Scientist: The target is a bacterial cyclophilin-like domain-containing protein: MDIRVTLDGRAVEADVNDSPAARDLATLLPLTLELRDFDGTERIGYPPRELTTEGAPAPVAARVGDIAYYVPWGNLALFHRDGPSASADLLVLGHIDAAPDRLAGAGRITIEAAS

The starting antibody Fv, numbered sequentially along each chain, is: VH: EVQLVQSGAEVKKPGASVKVSCKASGYTFTYFFMYWVRQAPGQGLEWIGEIMPVNGVTNFNEKFKSRATLTVDTSTSTAYLELSSLRSEDTAVYYCARSDDDGYWGQGTLVTVSS VL: DIQMTQSPSSLSASVGDRVTITCKASQNVYSLLAWFQQKPGKAPKGLIRSATELLSGVPSRFSGSGSGTDFTLTISSLQPEDFATYYCQQNYSPPLTFGQGTKVEIK

The two are predicted to dock like this:
Amino acid sequence: MDIRVTLDGRAVEADVNDSPAARDLATLLPLTLELRDFDGTERIGYPPRELTTEGAPAPVAARVGDIAYYVPWGNLALFHRDGPSASADLLVLGHIDAAPDRLAGAGRITIEAAS
Amino acid sequence: EVQLVQSGAEVKKPGASVKVSCKASGYTFTYFFMYWVRQAPGQGLEWIGEIMPVNGVTNFNEKFKSRATLTVDTSTSTAYLELSSLRSEDTAVYYCARSDDDGYWGQGTLVTVSS
Amino acid sequence: DIQMTQSPSSLSASVGDRVTITCKASQNVYSLLAWFQQKPGKAPKGLIRSATELLSGVPSRFSGSGSGTDFTLTISSLQPEDFATYYCQQNYSPPLTFGQGTKVEIK
Repeated sequence: MDIRVTLDGRAVEADVNDSPAARDLATLLPLTLELRDFDGTERIGYPPRELTTEGAPAPVAARVGDIAYYVPWGNLALFHRDGPSASADLLVLGHIDAAPDRLAGAGRITIEAAS
Repeated sequence: EVQLVQSGAEVKKPGASVKVSCKASGYTFTYFFMYWVRQAPGQGLEWIGEIMPVNGVTNFNEKFKSRATLTVDTSTSTAYLELSSLRSEDTAVYYCARSDDDGYWGQGTLVTVSS
Repeated sequence: DIQMTQSPSSLSASVGDRVTITCKASQNVYSLLAWFQQKPGKAPKGLIRSATELLSGVPSRFSGSGSGTDFTLTISSLQPEDFATYYCQQNYSPPLTFGQGTKVEIK
């Protein structure tokens, strides 16, 4: 699935996977989220509703650049440092190809469907 | 047009609680943090906390965490600040503000705590 | 918590003067720094977001600069309506702390 992502109004290369949660996120586009720091490892924002957890693939560890969904809080996370070990609570949805400092300093993300 | 309209001035005795409302209009209430700031007479701005209306997640200034409660009613697009165990030093103007790039603020609510 | 320190605490200036206010963060906030103007009896008004970006309707005599920990608000030619108190705020990490304010007064 093709998406367009901007960080603070500037485009970055990004993709989302075919997981059920990623397809559920796609139903919310276009989406603009304010971001906050979490633990110095991720920038987090809150979608307007919870994403599905049904049919989730085997968990994978989050890595720098990953877009993930944290089930207990219902937030998206942009990892600018490697995240925790794989957990059923953390659903990796996609990846942003941007330098770690650009991810760490992001105040706002916009996600849109691509052509 | 974005508007944040707050409830009227309050006079309280020490030990009481106060609940200030902030009714939002002109935007999608669930997409933005709402935060609260106070300003004692002749003093600067002091950030109290924020709430994400879609899921009720909060962040607080530690100074207020034990006495402040933030809630929302999404059906009326209204945010609330409740401050308990009031003291004279809680006398201030209390503001709600939408946390975003455009800096929208309520008109302020004077809370006076006197014996 | 991230401490925000403004200087000076107050200043006196004349119409037409160039005014500079600084804001220092106790740790890196990248460019996630806003500036506000407040007049007596009024709610604060946003001026600048993201350290350098003027909000809609803000006169071009206002500018912001800096990143990381050191930030500056500049008014290139002070006007009568600019006499107010100015605050910086970091919005990188909660609590979203303010500087203590800088009062700009008529000389």

Colleague: All structures and binding effects here are predicted, not measured.

Scientist: What comes of heavy-chain Ser99 to Asp with light-chain Tyr30 to His?

Colleague: Computed binding goes down, so the starting design remains the incumbent. Asp99 turns a hydrogen bond with target Arg36 into a salt bridge, and His30 still rests against target Ala104 and Gly105. These contacts don't explain the decline.

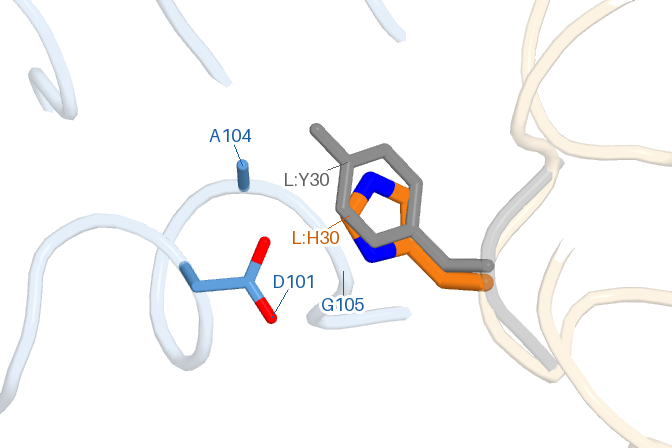
Light-chain Tyr30 to His near target Asp101, Ala104 and Gly105, with the old side chain gray, the new one orange and target residues blue. Each close-up shows one of several predicted models, with close polar atoms joined by dashes; the text follows the consensus of the predictions, so the two can differ.

Scientist: And heavy-chain Glu50 to Leu with light-chain Asn91 to Met?

Colleague: Predicted affinity decreases sharply, and the complex cannot be modelled reliably. Asn91 only grazes the target, but Glu50 forms a salt bridge with target Arg36. Leucine cannot balance that charge, which may be the problem.

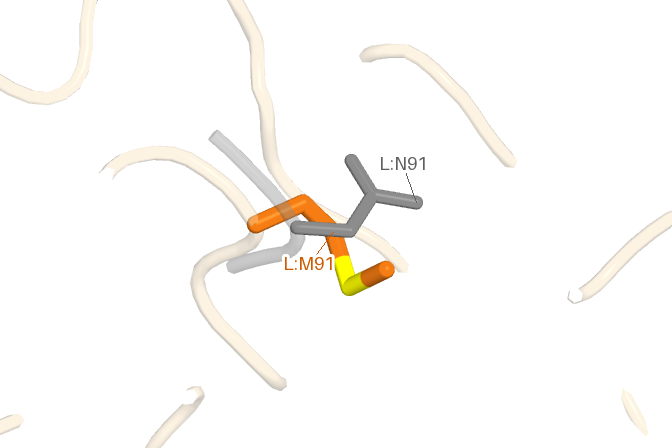
Light-chain Asn91 to Met, overlaid on the incumbent's pose, with no target residue close enough to draw.

Scientist: What about heavy-chain Ser99 to Arg and light-chain Leu96 to Asp?

Colleague: The pair is computed to be unfavorable. Arg99 makes a salt bridge with target Glu34, and Asp96 replaces nonpolar contact with target Arg36 by another. However, Arg99 brings positive charge beside Arg36, and light-chain Tyr92 loses a hydrogen bond to target Asp37, costs that may outweigh the gains.

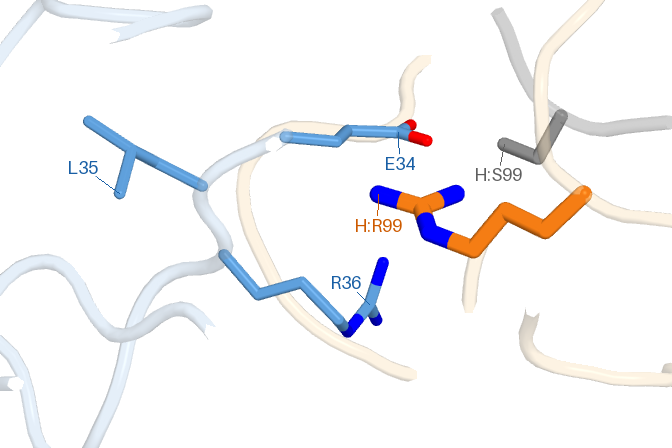
Heavy-chain Ser99 to Arg beside target Glu34, Leu35 and Arg36.

Scientist: Suppose we change heavy-chain Tyr31 to Met and light-chain Tyr30 to Phe.

Colleague: Computed binding holds about level, and the incumbent stays. Met31 keeps the contact with target Pro48, as Phe30 does with target Ala104 and Gly105. Neither tyrosine hydroxyl seems essential here.

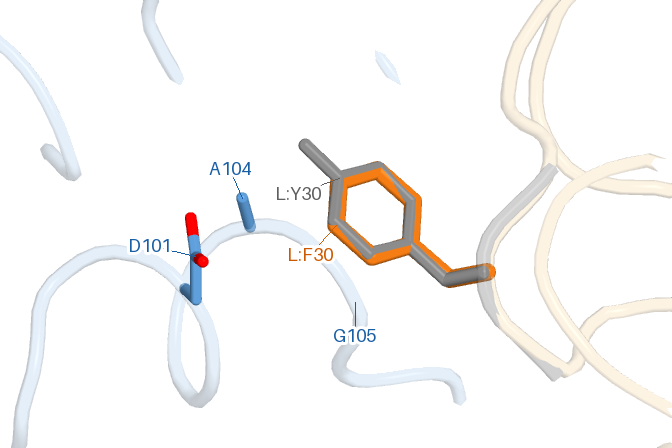
Light-chain Tyr30 to Phe near target Asp101, Ala104 and Gly105.

Scientist: How does heavy-chain Ser99 to Lys fare with light-chain Arg49 to Ser?

Colleague: The modelled interface deteriorates. Ser49 removes a positive charge near target Arg108, but Lys99 puts one against target Arg36 in place of a hydrogen bond. Light-chain Leu96 also loses contact with Arg36, so the new clash may cost more than the old.

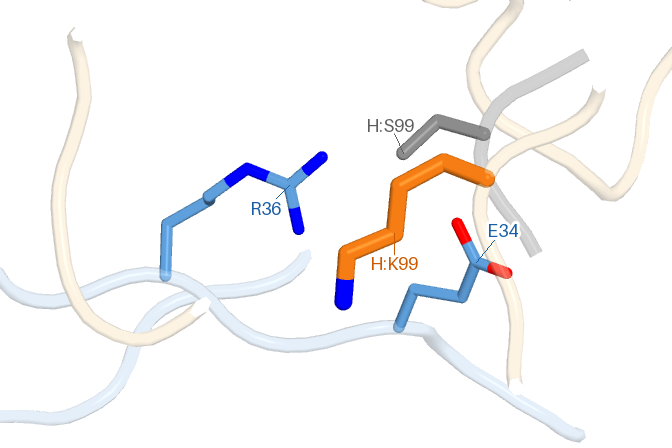
Heavy-chain Ser99 to Lys beside target Glu34 and Arg36.

Scientist: And heavy-chain Ser99 to Val with light-chain Ser93 to Thr?

Colleague: Predicted affinity decreases. Both positions lose their hydrogen bonds, to target Arg36 and Asp37 respectively. Heavy-chain Tyr35 gains one to Arg36, but heavy-chain Phe33 leaves target Tyr46 and light-chain Leu96 leaves Arg36. Perhaps position 99 has little room for anything beyond serine.

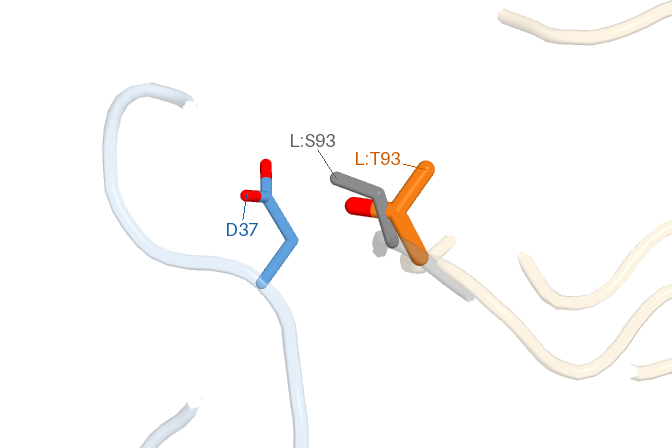
Light-chain Ser93 to Thr beside target Asp37.

Scientist: What happens with heavy-chain Ser99 to Thr and light-chain Tyr92 to Pro?

Colleague: Computed binding goes down steeply, with no trustworthy binding arrangement. In the incumbent, Tyr92 lies against target Asp37 and Arg43 and hydrogen-bonds to both, partly through its backbone. Proline lacks a backbone NH and could distort CDR-L3, though Thr99 may contribute too.

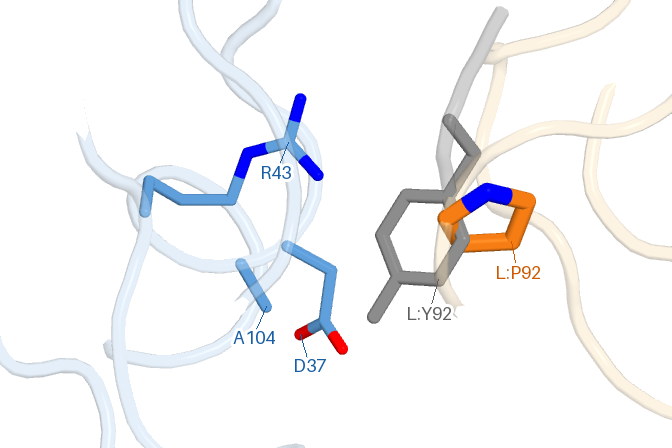
Light-chain Tyr92 to Pro near target Asp37, Arg43 and Ala104.

Scientist: Take heavy-chain Phe33 to Leu with light-chain Tyr92 to Asn.

Colleague: Predicted affinity is essentially unchanged, so the incumbent stands. Leu33 gives up target Glu34 and Tyr46 and only brushes Arg36. Asn92 loses the ring's contacts but keeps the backbone pairing with target Asp37 and hydrogen-bonds to Arg43. That, and a new contact between heavy-chain Val54 and target Arg49, may compensate.

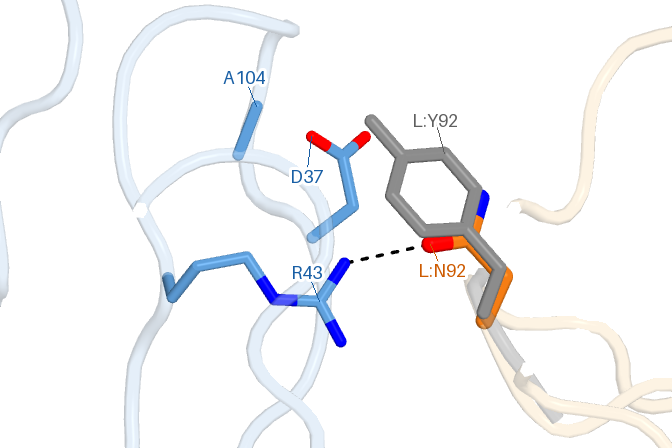
Light-chain Tyr92 to Asn near target Asp37, Arg43 and Ala104.

Scientist: What of heavy-chain Val54 to Ala and light-chain Tyr30 to Arg?

Colleague: Together they are computed to be strongly unfavorable. Both keep their neighbors, target Pro48 for Ala54 and Ala104 and Gly105 for Arg30. Yet light-chain Ser93 loses target Asp37, and heavy-chain Asp100 sits near the like-charged target Glu34. Arginine may suit that small, uncharged patch less than tyrosine or phenylalanine does.

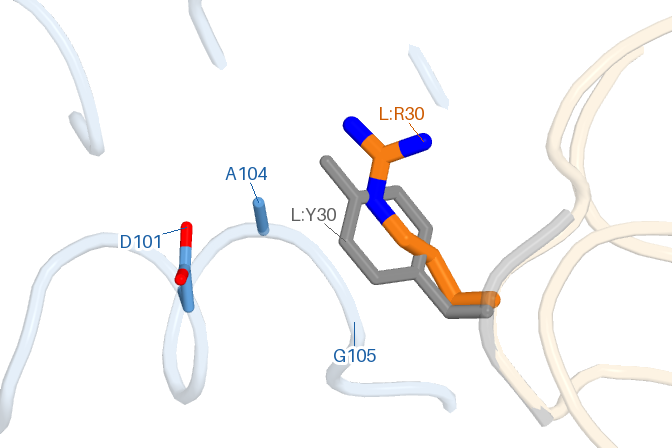
Light-chain Tyr30 to Arg near target Asp101, Ala104 and Gly105.

Scientist: And heavy-chain Asn55 to Asp with light-chain Tyr92 to Met?

Colleague: The modelled interface deteriorates markedly. Asp55 touches target Tyr46 but loses the hydrogen bond to target Trp73's backbone, plausibly because aspartate cannot donate one. Met92 keeps only backbone bonds to target Asp37 and Arg43, and light-chain Ser93 parts from Asp37.

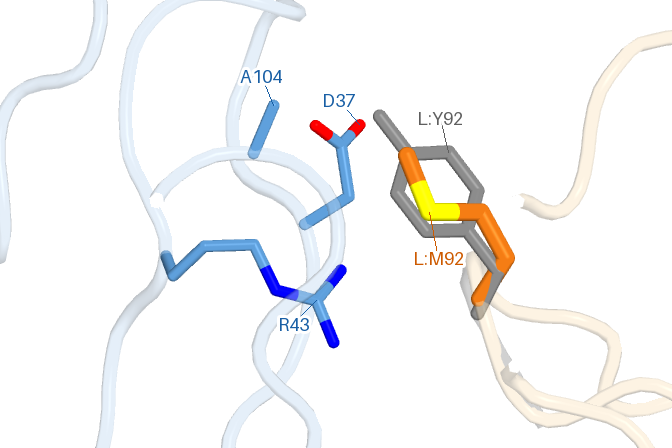
Light-chain Tyr92 to Met near target Asp37, Arg43 and Ala104.

Scientist: How about heavy-chain Val54 to Gly with light-chain Leu96 to Trp?

Colleague: Computed binding goes up, and this design becomes the incumbent. Gly54 nearly lets go of target Pro48, while Trp96 offers target Arg36 a broad aromatic face, which generally suits arginine. In the heavy chain, Asn55 switches its hydrogen bond from the backbone of target Trp73 to that of Pro47, and Tyr31 reaches target Leu31. Heavy-chain Met52 loses target Tyr46, and Ser99 its bond to Arg36. Either change could drive the gain.

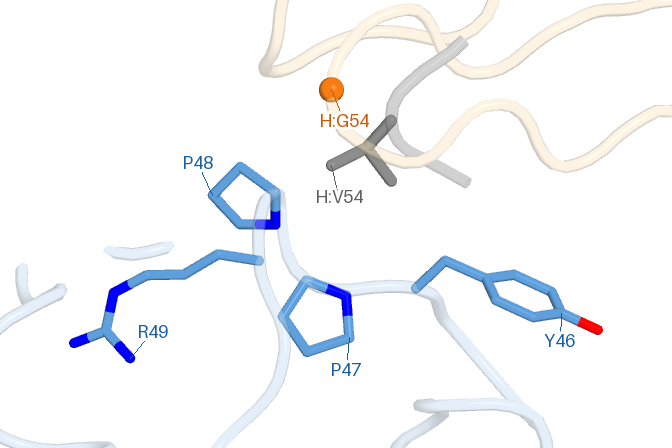
Heavy-chain Val54 to Gly near target Tyr46, Pro47, Pro48 and Arg49.

Scientist: From there, what do light-chain Tyr92 to Val and Trp96 to Leu do?

Colleague: Predicted affinity decreases greatly. Val92 retains just a backbone bond to target Arg43, and Leu96 hardly reaches target Arg36. The heavy-chain contacts gained with target Leu31 and Pro47 vanish as those with Tyr46 and Trp73 return. Gly54 is still present, hinting that the previous rearrangement depends on the light chain.

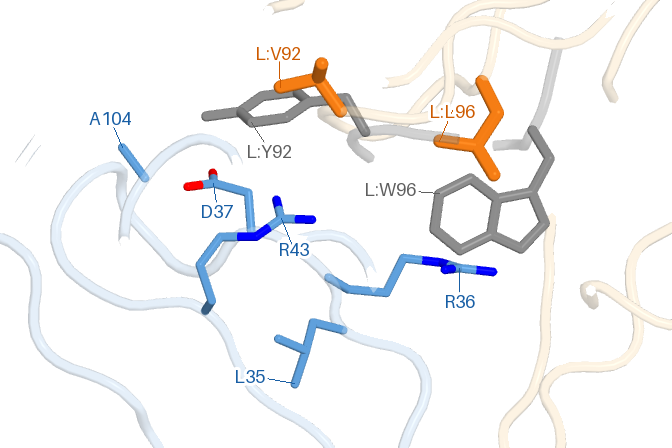
Light-chain Tyr92 to Val and Trp96 to Leu near target Arg36, Asp37 and Arg43.

Scientist: And heavy-chain Phe33 to Ile with light-chain Leu32 to Asp?

Colleague: Computed binding goes far down, and the binder's placement becomes uncertain. In the incumbent, Phe33 meets target Arg36 and Tyr46, while Leu32 covers the target's Gly105 to Gly107 stretch. Burying a charge there is probably costly, although branched Ile33 could also fit poorly.

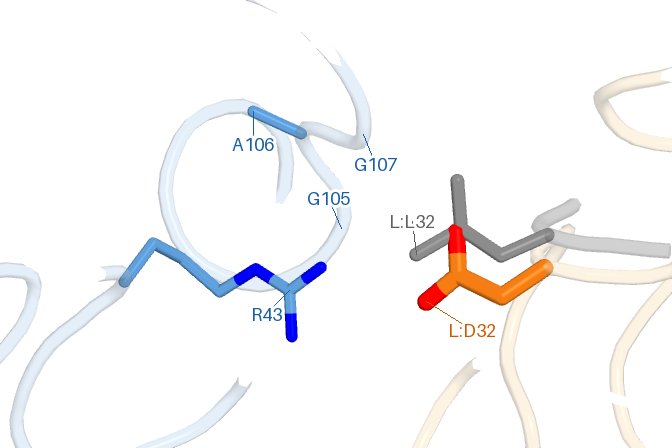
Light-chain Leu32 to Asp, overlaid on the incumbent's pose, near target Arg43, Gly105, Ala106 and Gly107.

Scientist: What about heavy-chain Thr30 to Ser and Asp100 to Glu?

Colleague: The modelled interface is about as good, and the incumbent stays. Position 30 skims target Pro48 either way, and Glu100 loses only a marginal contact with target Glu34.

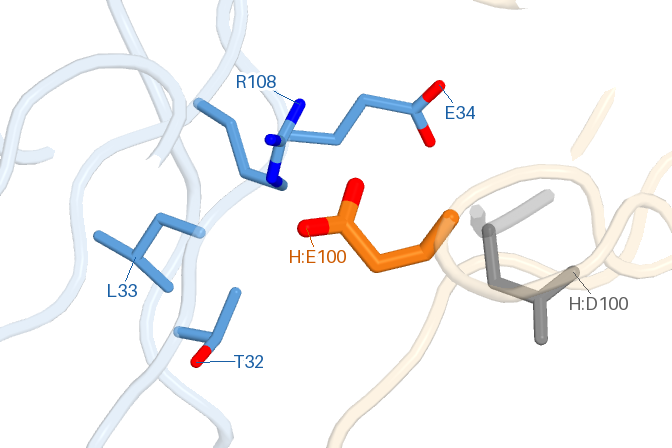
Heavy-chain Asp100 to Glu near target Thr32, Glu34 and Arg108.

Scientist: And heavy-chain Asp100 to Val with Asp101 to Asn?

Colleague: Predicted affinity increases, making this the incumbent. Val100 nestles against target Glu34 and Arg108, although Asn101 gives up the salt bridge to Arg108. Heavy-chain Tyr35 and light-chain Trp96 now contact Glu34, and heavy-chain Tyr31 hydrogen-bonds to target Leu28's backbone. Removing negative charge from CDR-H3 may let Glu34 settle closer.

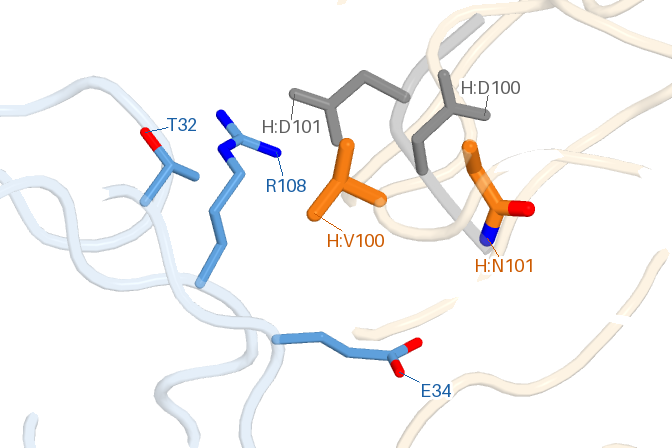
Heavy-chain Asp100 to Val and Asp101 to Asn near target Thr32, Glu34 and Arg108.

Scientist: Which design is best overall?

Colleague: That one, carrying heavy-chain Gly54, Val100 and Asn101 and light-chain Trp96. Its modelled interface is confident, and its computed binding is far above the start's.

Its sequence is: VH: EVQLVQSGAEVKKPGASVKVSCKASGYTFTYFFMYWVRQAPGQGLEWIGEIMPGNGVTNFNEKFKSRATLTVDTSTSTAYLELSSLRSEDTAVYYCARSVNDGYWGQGTLVTVSS VL: DIQMTQSPSSLSASVGDRVTITCKASQNVYSLLAWFQQKPGKAPKGLIRSATELLSGVPSRFSGSGSGTDFTLTISSLQPEDFATYYCQQNYSPPWTFGQGTKVEIK

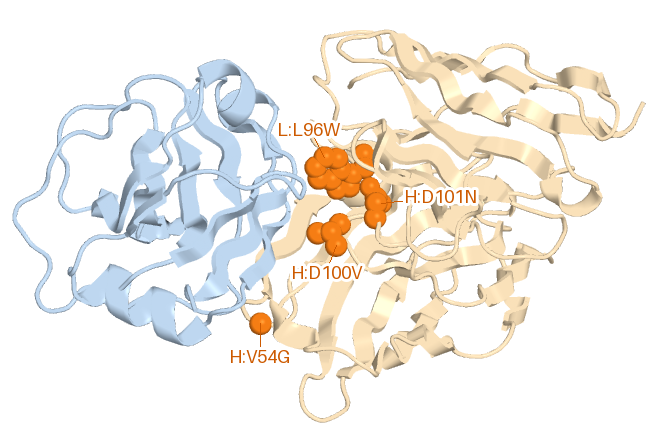
The final complex, with the target pale blue, the binder pale orange and side chains that differ from the start as orange spheres.

Scientist: So what does this target want?

Colleague: With the caveat that changes come in pairs, the predictions favor surrounding target Arg36 with an acid at heavy-chain 50 and aromatics at heavy-chain 33 and light-chain 96. Near target Glu34 and Arg108, they favor uncharged heavy-chain 100 and 101, with light-chain Glu53 supplying a salt bridge to Arg108.

Target Asp37 and Arg43 suit tyrosine, or perhaps asparagine, at light-chain 92. The Ala104 to Gly107 patch suits an aromatic at light-chain 30 and a hydrophobic residue at light-chain 32. Heavy-chain Tyr31 and Asn55 provide hydrogen bonds to the target's backbone.

The predictions discourage charges on that patch, proline or aliphatic residues at light-chain 92, and enlarging heavy-chain Ser99, even to gain a salt bridge.